Q: The target is a carboxypeptidase regulatory-like domain-containing protein from Hydrogenophaga: MPPFLSRPAARWAPVLLTGALAWPGLSSAHSLLLVCQPAADNMVQCKGEFSDGSDAAGMAVSVKAYDERVLAKGTLGGDSTWRFHPPEGEYFVRLEDGGEHSVEVDHTDVKP

The starting binder is a nanobody: QWQLVESGGGLVQAGGSLRLSCTASGFTGRINRMGWYRQTAGNEREWVAFIFGSGSTYYADSVKGRFTISRDNAKNTVYLQMNSLKPEDTAVYYCAAWVRYGRQTIRYWGQGTPVTVSS

Co-folded model of the target and the binder:
């Protein structure tokens, strides 16, 4: 059988690739901030916000043991705060956005 | 700029062993904890192990007795020794570091290293 027909390409248009590079692990300008302090009635109050000053109301917050057991959980209120009764022993508070960002306050950093 | 670089993943037969490594560099804060998570397709990342600055270690129930986390402070590297591997250990393994800045600690993720355990 004779070879197949082929046509040489007479011209090429240059292809400009203007792709947006996705850099995994690049920090946005919006970092989570978390402060936890002693409060009335033997409670701890935590307040969250983003580094640009926007609020973190409704974000997930939890108190965890060092082996990741959940000791308490909730969401930041409309004032971007949340209170809990501190457990006995070692714990940390975690605030997270459901994505890559997470900030924690260890129980030893709960100070006025 | 900070980096977390994992290595040591690959293909291994059930009953075999792998050692994962994660080297941290470029952080300006103090690393208080390092650890490993793993993720299978369609699922959330699952905690595997922590090692704290104190040297205390913690493990998920599914890996206790088979996996050992350790640290080489001179190399700023943590290791996950995985023995008696099972097909259900197949996942992408992510190193994580918790770095203290002032009174808060921020979690950083590595890029992941895939592990496949064939039956």
């Amino acid at each position: 059988m004779p070879p197949f027909l082929s046509r040489p390409a007479a011209r090429w248009a240059p292809v400009l690739l203007t792709g947006a590079l996705a850099w995994p692990g690049l920090s946005s300008a919006h970092s989570l901030l978390l402060v936890c302090q002693p409060a009335a009635d033997n409670m701890v109050q935590c307040k969250g916000e983003f580094s640009d000053g926007s609020d973190a109301a409704g974000m997930a917050v939890s108190v965890k043991a060092y082996d990741e057991r959940v000791l308490a959980k909730g969401t930041l209120g409309g004032d971007s705060t949340w209170r809990f009764h501190p457990p006995e022993g070692e714990y940390f508070v975690r605030l997270e956005d459901g994505g890559e960002h997470s900030v924690e306050v260890d129980h030893t950093d709960v100070k006025p | 700029q900070w980096q977390l670089v994992e290595s040591g993943g690959g293909l291994v037969q059930a009953g075999g062993s792998l050692r994962l490594s994660c080297t941290a560099s470029g952080f300006t804060g103090r690393i208080n904890r390092m650890g490993w998570y793993r993720q299978t397709a369609g699922n959330e990342r699952e905690w595997v192990a922590f090692i704290f600055g104190s040297g205390s270690t913690y493990y998920a129930d599914s890996v206790k007795g088979r996996f050992t986390i350790s640290r080489d402070n001179a190399k700023n590297t943590v290791y996950l020794q995985m023995n008696s591997l099972k097909p259900e250990d197949t996942a992408v393994y992510y190193c994580a570091a918790w770095v203290r800045y002032g009174r808060q600690t921020i979690r950083y993720w590595g890029q992941g290293t895939p592990v496949t355990v064939s039956s």

How does it sit on the target?

A: All structures and binding effects here are computed predictions rather than measurements. Numbering runs sequentially along each chain, not by an antibody scheme.

The binder's CDR3 lies along a target strand, with Thr105 and Arg107 pairing backbone to backbone with target Glu104 and Ser102. Binder Arg33, Arg100 and Arg107 form salt bridges with target Glu104, Asp109 and Glu96, respectively. The binder's aromatic Trp47, Phe50, Phe52 and Tyr58 cover the target loop from Tyr66 to Glu68.

Q: Is binding preserved, improved or reduced when the binder has arginine in place of Tyr58, lysine in place of Arg103 and leucine in place of Ile106?

A: Greatly reduced, by prediction. In CDR2, Tyr58 rests against target Tyr66 and Asp67. In CDR3, Arg103 lies on target Asp109 and Lys111 and hydrogen-bonds to the backbone of Lys111 and Pro112, while the binder's Ile106 only grazes the target. The variant cannot be placed reliably, and no single replacement can be blamed. The starting design remains the incumbent, the best so far, on which the next variant is built.

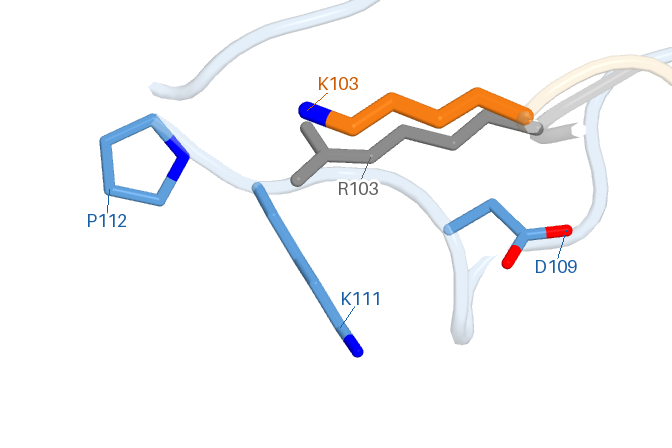
Lysine (orange) in place of binder Arg103 (gray), with target Asp109, Lys111 and Pro112 in blue. Only one of the repeated predictions is pictured each time, with dashes for its possible hydrogen bonds; the text goes by what most predictions agree on, which may be fewer bonds.

Q: Which direction does binding move with histidine in place of Arg103 and alanine in place of Gln104?

A: Sharply downward in the model. His103 gives up arginine's hold on the target's tail. Gln104 touches target Leu33 and Val103 and hydrogen-bonds to the Leu34 backbone, whereas alanine hardly reaches the surface. New contacts elsewhere, including a hydrogen bond from binder Tyr37 to target Glu68, apparently cannot compensate.

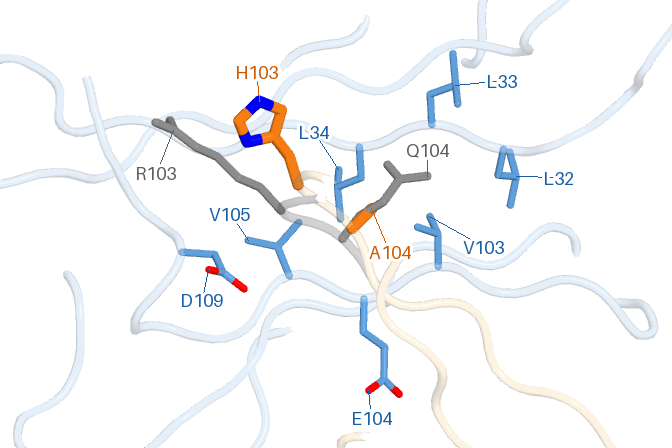
Histidine and alanine in place of binder Arg103 and Gln104, near target Leu33, Leu34, Val103 and Asp109.

Q: Would the nanobody bind better or worse with tyrosine in place of Trp98?

A: Better, as predicted, and this variant becomes the incumbent. In CDR3, Trp98 hydrogen-bonds to target Glu104. Tyrosine instead packs against that glutamate and hydrogen-bonds to target Arg94. A smaller ring with a hydroxyl tip may fit this charged patch more comfortably.

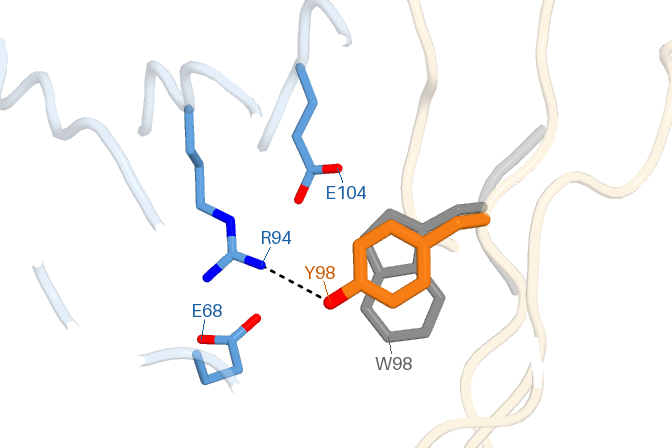
Tyrosine in place of binder Trp98, near target Glu68, Arg94 and Glu104.

Q: Would a variant with tyrosine in place of Phe50 and tryptophan in place of Gln104 be preferred over the incumbent?

A: No; neither is expected to bind better, so the incumbent stays. In CDR2, Tyr50 keeps the packing against target Glu68 and adds hydrogen bonds to it and to Arg94. Binder Trp104 reproduces glutamine's contacts. The extra bonds bring no evident net gain, perhaps because they replace bonds to water.

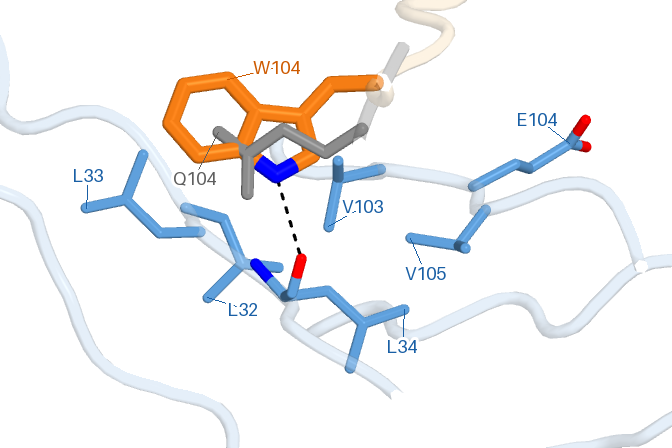
Tryptophan in place of binder Gln104, near target Leu33, Leu34 and Val103.

Q: Is binding stronger or weaker with asparagine in place of Arg33, valine in place of Phe52 and histidine in place of Arg103?

A: Far weaker, by prediction. The replacements remove the arginine that links CDR1 to target Glu104, the ring against target Tyr66, and the long side chain on target Asp109 and Lys111. No dependable pose emerges, and their effects cannot be separated.

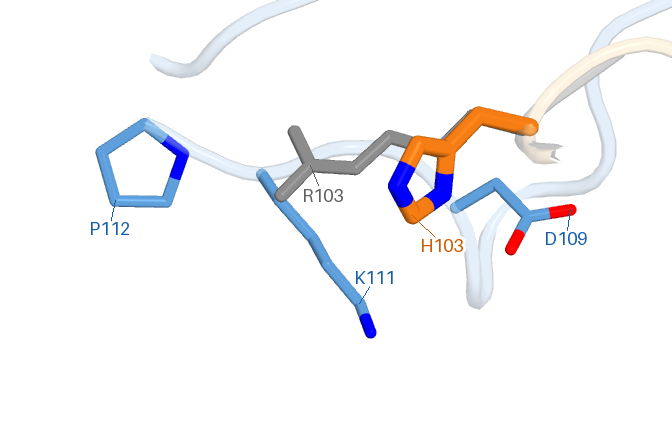
Histidine in place of binder Arg103, near target Asp109, Lys111 and Pro112.

Q: Is binding preserved, improved or reduced with methionine in place of Tyr58 and phenylalanine in place of Gln104?

A: Modelled binding is greatly reduced. Met58 still meets target Tyr66 and Asp67, but Phe104 keeps only target Val103, losing Leu33 and the Leu34 hydrogen bond. Binder Phe52 also comes off target Tyr66. Loosening two patches at once may account for the drop.

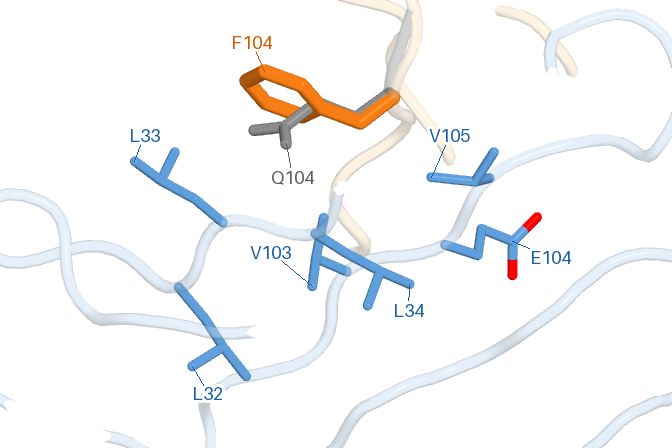
Phenylalanine in place of binder Gln104, near target Leu33, Leu34 and Val103.

Q: Which way does binding move with leucine in place of Phe52?

A: Downward, in the prediction. Both side chains touch target Tyr66, and binder Arg33 even gains contact with target Phe92, so the contacts alone do not explain it. A flat ring plausibly suits the target's tyrosine better than a branched chain does.

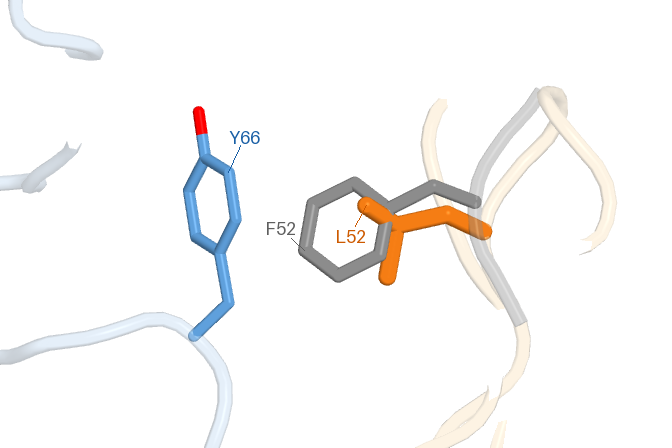
Leucine in place of binder Phe52, beside target Tyr66.

Q: Would it bind better or worse with leucine in place of Phe52, threonine in place of Tyr98 and serine in place of Thr105?

A: Worse, the model suggests. Leu52 still touches target Tyr66, and Ser105 keeps the backbone pairing, but Thr98 loses the bond to target Arg94 and scarcely reaches Glu104. The binder shifts, gaining some contacts while its Arg107 loses the salt bridge to target Glu96. Leucine is already unfavorable alone, so the other replacements' share is unclear.

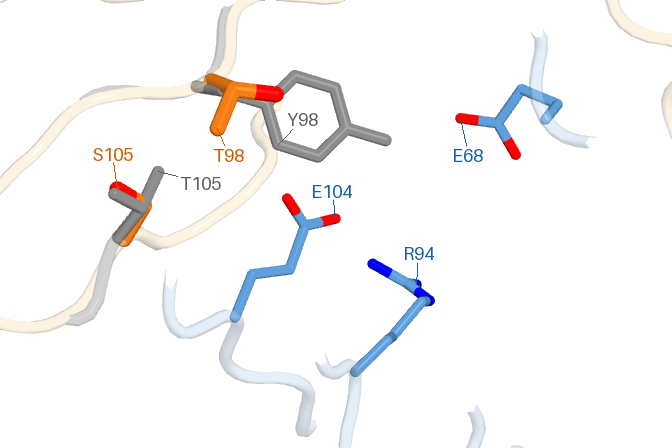
Serine and threonine in place of binder Thr105 and Tyr98, near target Glu68, Arg94 and Glu104.

Q: Would isoleucine in place of Tyr58 be preferred over the incumbent?

A: No, the incumbent is predicted to bind better. Isoleucine keeps contact with target Asp67 but loses Tyr66. The binder's broad tyrosine ring probably covers this loop more fully.

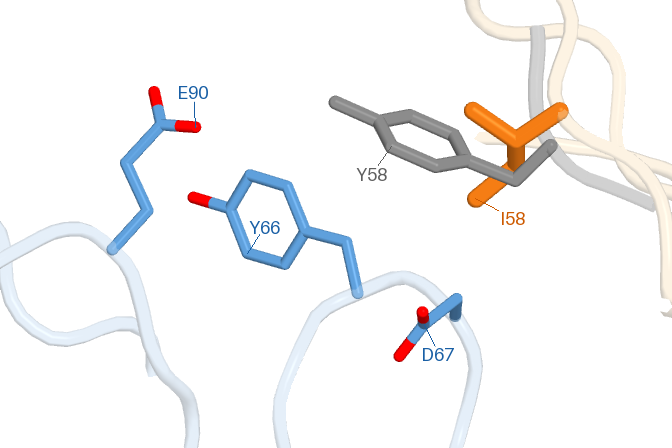
Isoleucine in place of binder Tyr58, with target Tyr66, Asp67 and Glu90.

Q: Stronger or weaker, with tyrosine in place of Phe52 and isoleucine in place of Gln104?

A: Stronger by prediction, and both pass into the new incumbent. Tyr52 keeps the packing against target Tyr66 and adds a hydrogen bond to its backbone. Of glutamine's contacts, Ile104 retains only target Val103. The pose moves, and binder Arg33 gains a salt bridge to target Glu68 and contact with Phe92. Either replacement, or both, could be responsible.

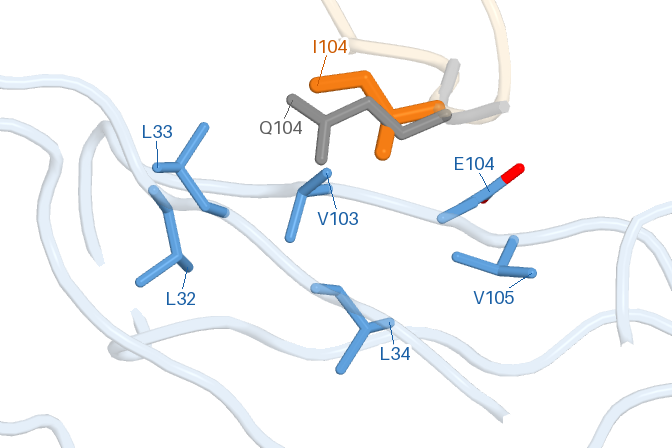
Isoleucine in place of binder Gln104, near target Leu33, Leu34 and Val103.

Q: Is binding preserved, improved or reduced with leucine in place of both Ile104 and Ile106, and serine in place of Arg107?

A: Preserved in the model, so the incumbent stands. Leu104 trades target Val103 for Leu34, and binder position 106 remains peripheral. Ser107 loses the salt bridge to target Glu96, but avoids the like charge of Arg94 and hydrogen-bonds to Glu100 and Ser102. The binder resettles, gaining further contacts with target Glu100 and losing its Tyr98 hydrogen bond. Gains and losses seem to cancel.

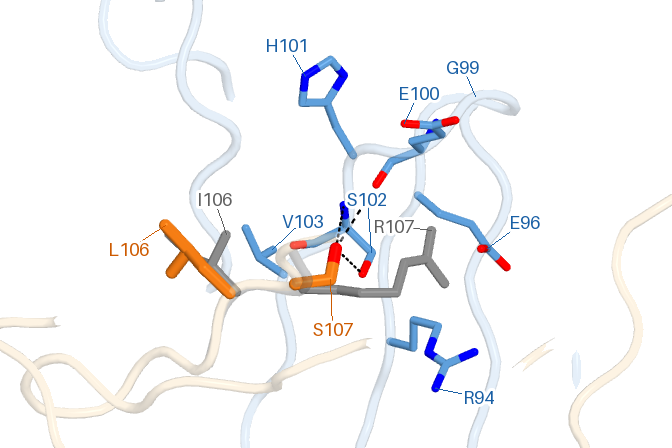
Serine and leucine in place of binder Arg107 and Ile106, near target Arg94, Glu96, Glu100 and Ser102.

Q: Which direction does binding take with valine in place of Tyr52 and arginine in place of Thr105?

A: Steeply downward, as computed. Valine lacks the ring and hydroxyl that engage target Tyr66. Threonine, which pairs with the backbone of target Glu104, is beta-branched and favors a strand more than arginine does. Either might matter, but the variant has no trustworthy pose to inspect.

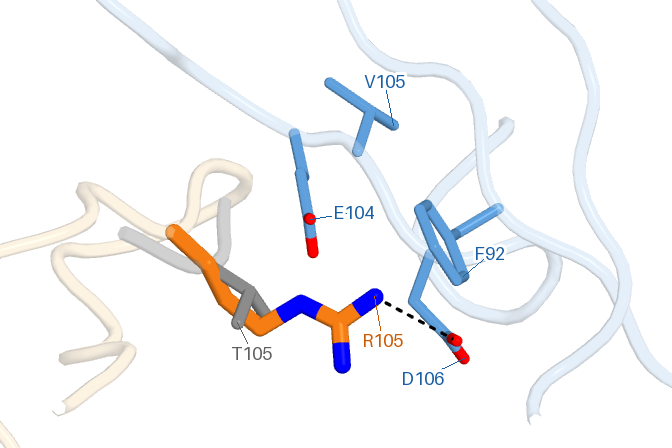
Arginine in place of binder Thr105, near target Phe92, Glu104 and Asp106.

Q: Would it bind better or worse with histidine in place of Tyr58?

A: Worse, according to the prediction. Histidine touches target Tyr66 and Asp67 as tyrosine does, so no lost contact explains it. Its smaller, more polar ring may pack less well.

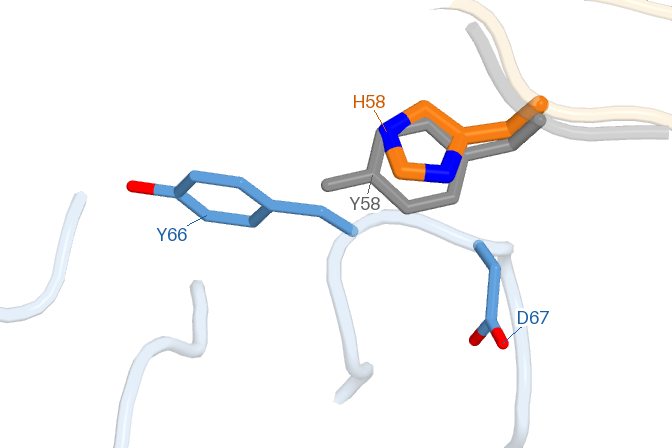
Histidine in place of binder Tyr58, beside target Tyr66 and Asp67.

Q: Would a variant with isoleucine in place of Arg33 be preferred?

A: No, the incumbent is expected to bind far better. Arg33 bridges target Glu68 and Glu104 and leans on Phe92, despite the target's nearby Arg94. Isoleucine cannot form salt bridges, and the variant finds no convincing placement. Positive charge here seems important.

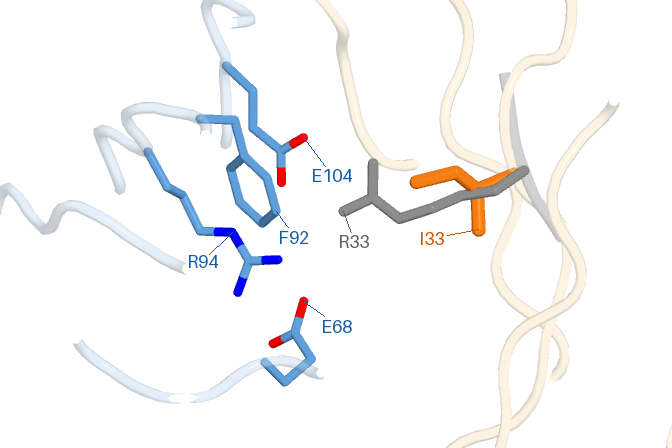
Isoleucine in place of binder Arg33, laid onto the earlier design's pose, with target Glu68, Phe92, Arg94 and Glu104.

Q: Stronger or weaker, with valine in place of Ile106?

A: Neither; predicted binding is about equal, and the incumbent stays. Isoleucine brushes target Ser102 and Val103, valine only Ser102. Binder Arg107 gains a backbone bond to target Ser102, while binder Arg33 leaves target Phe92. So marginal a side chain can probably spare a carbon.

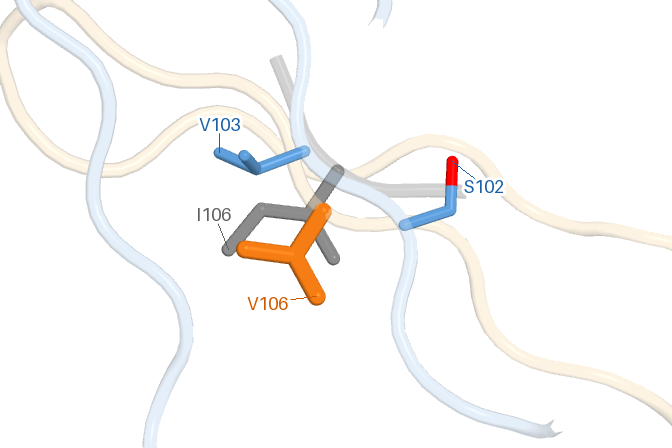
Valine in place of binder Ile106, near target Ser102 and Val103.

Q: Is binding preserved, improved or reduced with phenylalanine in place of Gly29 and glutamine in place of Ile104?

A: Preserved, by prediction, and neither is carried forward. Position 29 in CDR1 makes no lasting contact either way. Gln104 recovers target Leu33 and the Leu34 backbone bond, but the binder moves, breaking the links from its Arg33 to target Glu68 and from its Tyr98 to target Arg94. It looks like an even trade.

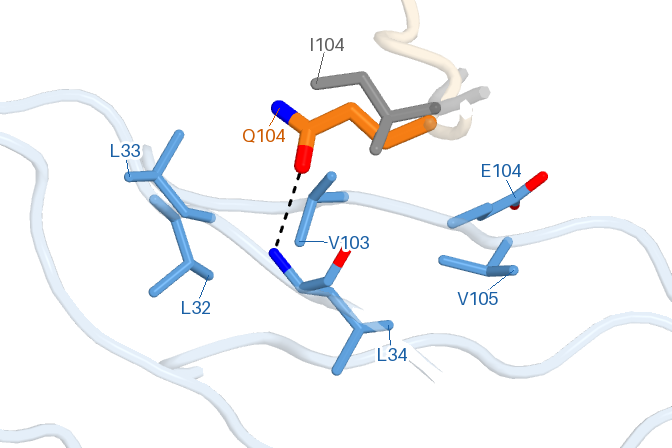
Glutamine in place of binder Ile104, near target Leu33, Leu34 and Val103.

Q: Which way does binding move with lysine in place of Arg33, isoleucine in place of Thr105 and valine in place of Ile106?

A: Upward in the model, making this the incumbent. Lys33 keeps the salt bridge to target Glu104 but releases Glu68 and Phe92. Binder Ile105 keeps the backbone bond to target Glu104 and adds packing against it, while binder Val106 stays marginal. Binder Arg107 gains bonds to the target backbone at Gly99 and Ser102, although the binder's Tyr52 and Tyr98 lose their hydrogen bonds and its Ile104 leaves target Val103. Snugger strand pairing may outweigh those losses, but no one replacement can take the credit.

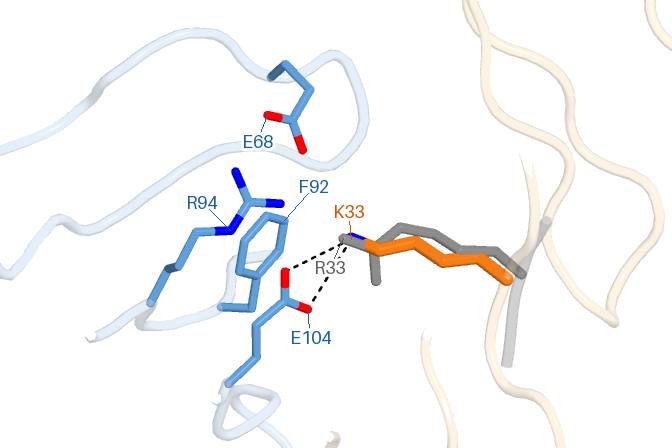
Lysine in place of binder Arg33, near target Glu68, Phe92, Arg94 and Glu104.

Q: Which design is best overall?

A: This incumbent: QWQLVESGGGLVQAGGSLRLSCTASGFTGRINKMGWYRQTAGNEREWVAFIYGSGSTYYADSVKGRFTISRDNAKNTVYLQMNSLKPEDTAVYYCAAYVRYGRIIVRYWGQGTPVTVSS

It differs from the start by Lys33, Tyr52, Tyr98, Ile104, Ile105 and Val106. It is predicted to bind far better, with a confidently modelled interface.

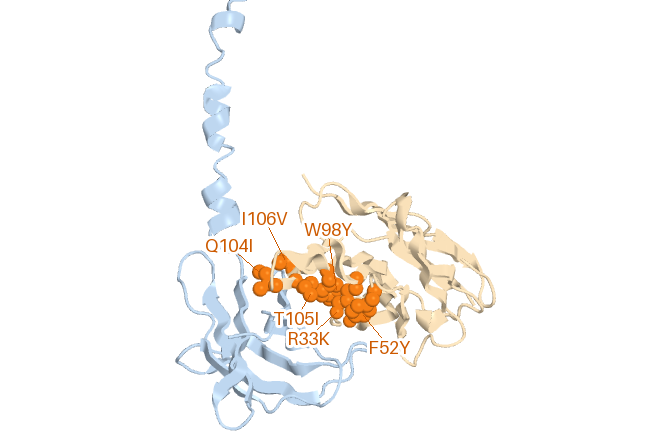
The whole final complex, with the target pale blue, the binder pale orange and side chains that differ from the start as orange spheres.

Q: What does this target want from a binder?

A: The predictions favor aromatic cover for the target loop from Tyr66 to Glu68, supplied by binder Trp47, Phe50, Tyr52 and Tyr58. Around target Glu104, they favor a positive side chain at binder position 33 and tyrosine over tryptophan at 98. CDR3 pairs with the target strand, with beta-branched isoleucine at 105 in the best design, while its Arg100 and Arg103 meet target Asp109 and its Arg107 meets target Glu96. Binder positions 104, 106 and 107 appear to allow some variety.

The clearest things to avoid in the binder are isoleucine at 33, leucine at 52, and isoleucine or histidine at 58, each of which lowers predicted binding alone. Replacing Arg103 also looks risky: every variant that does so fares far worse, though always alongside other replacements.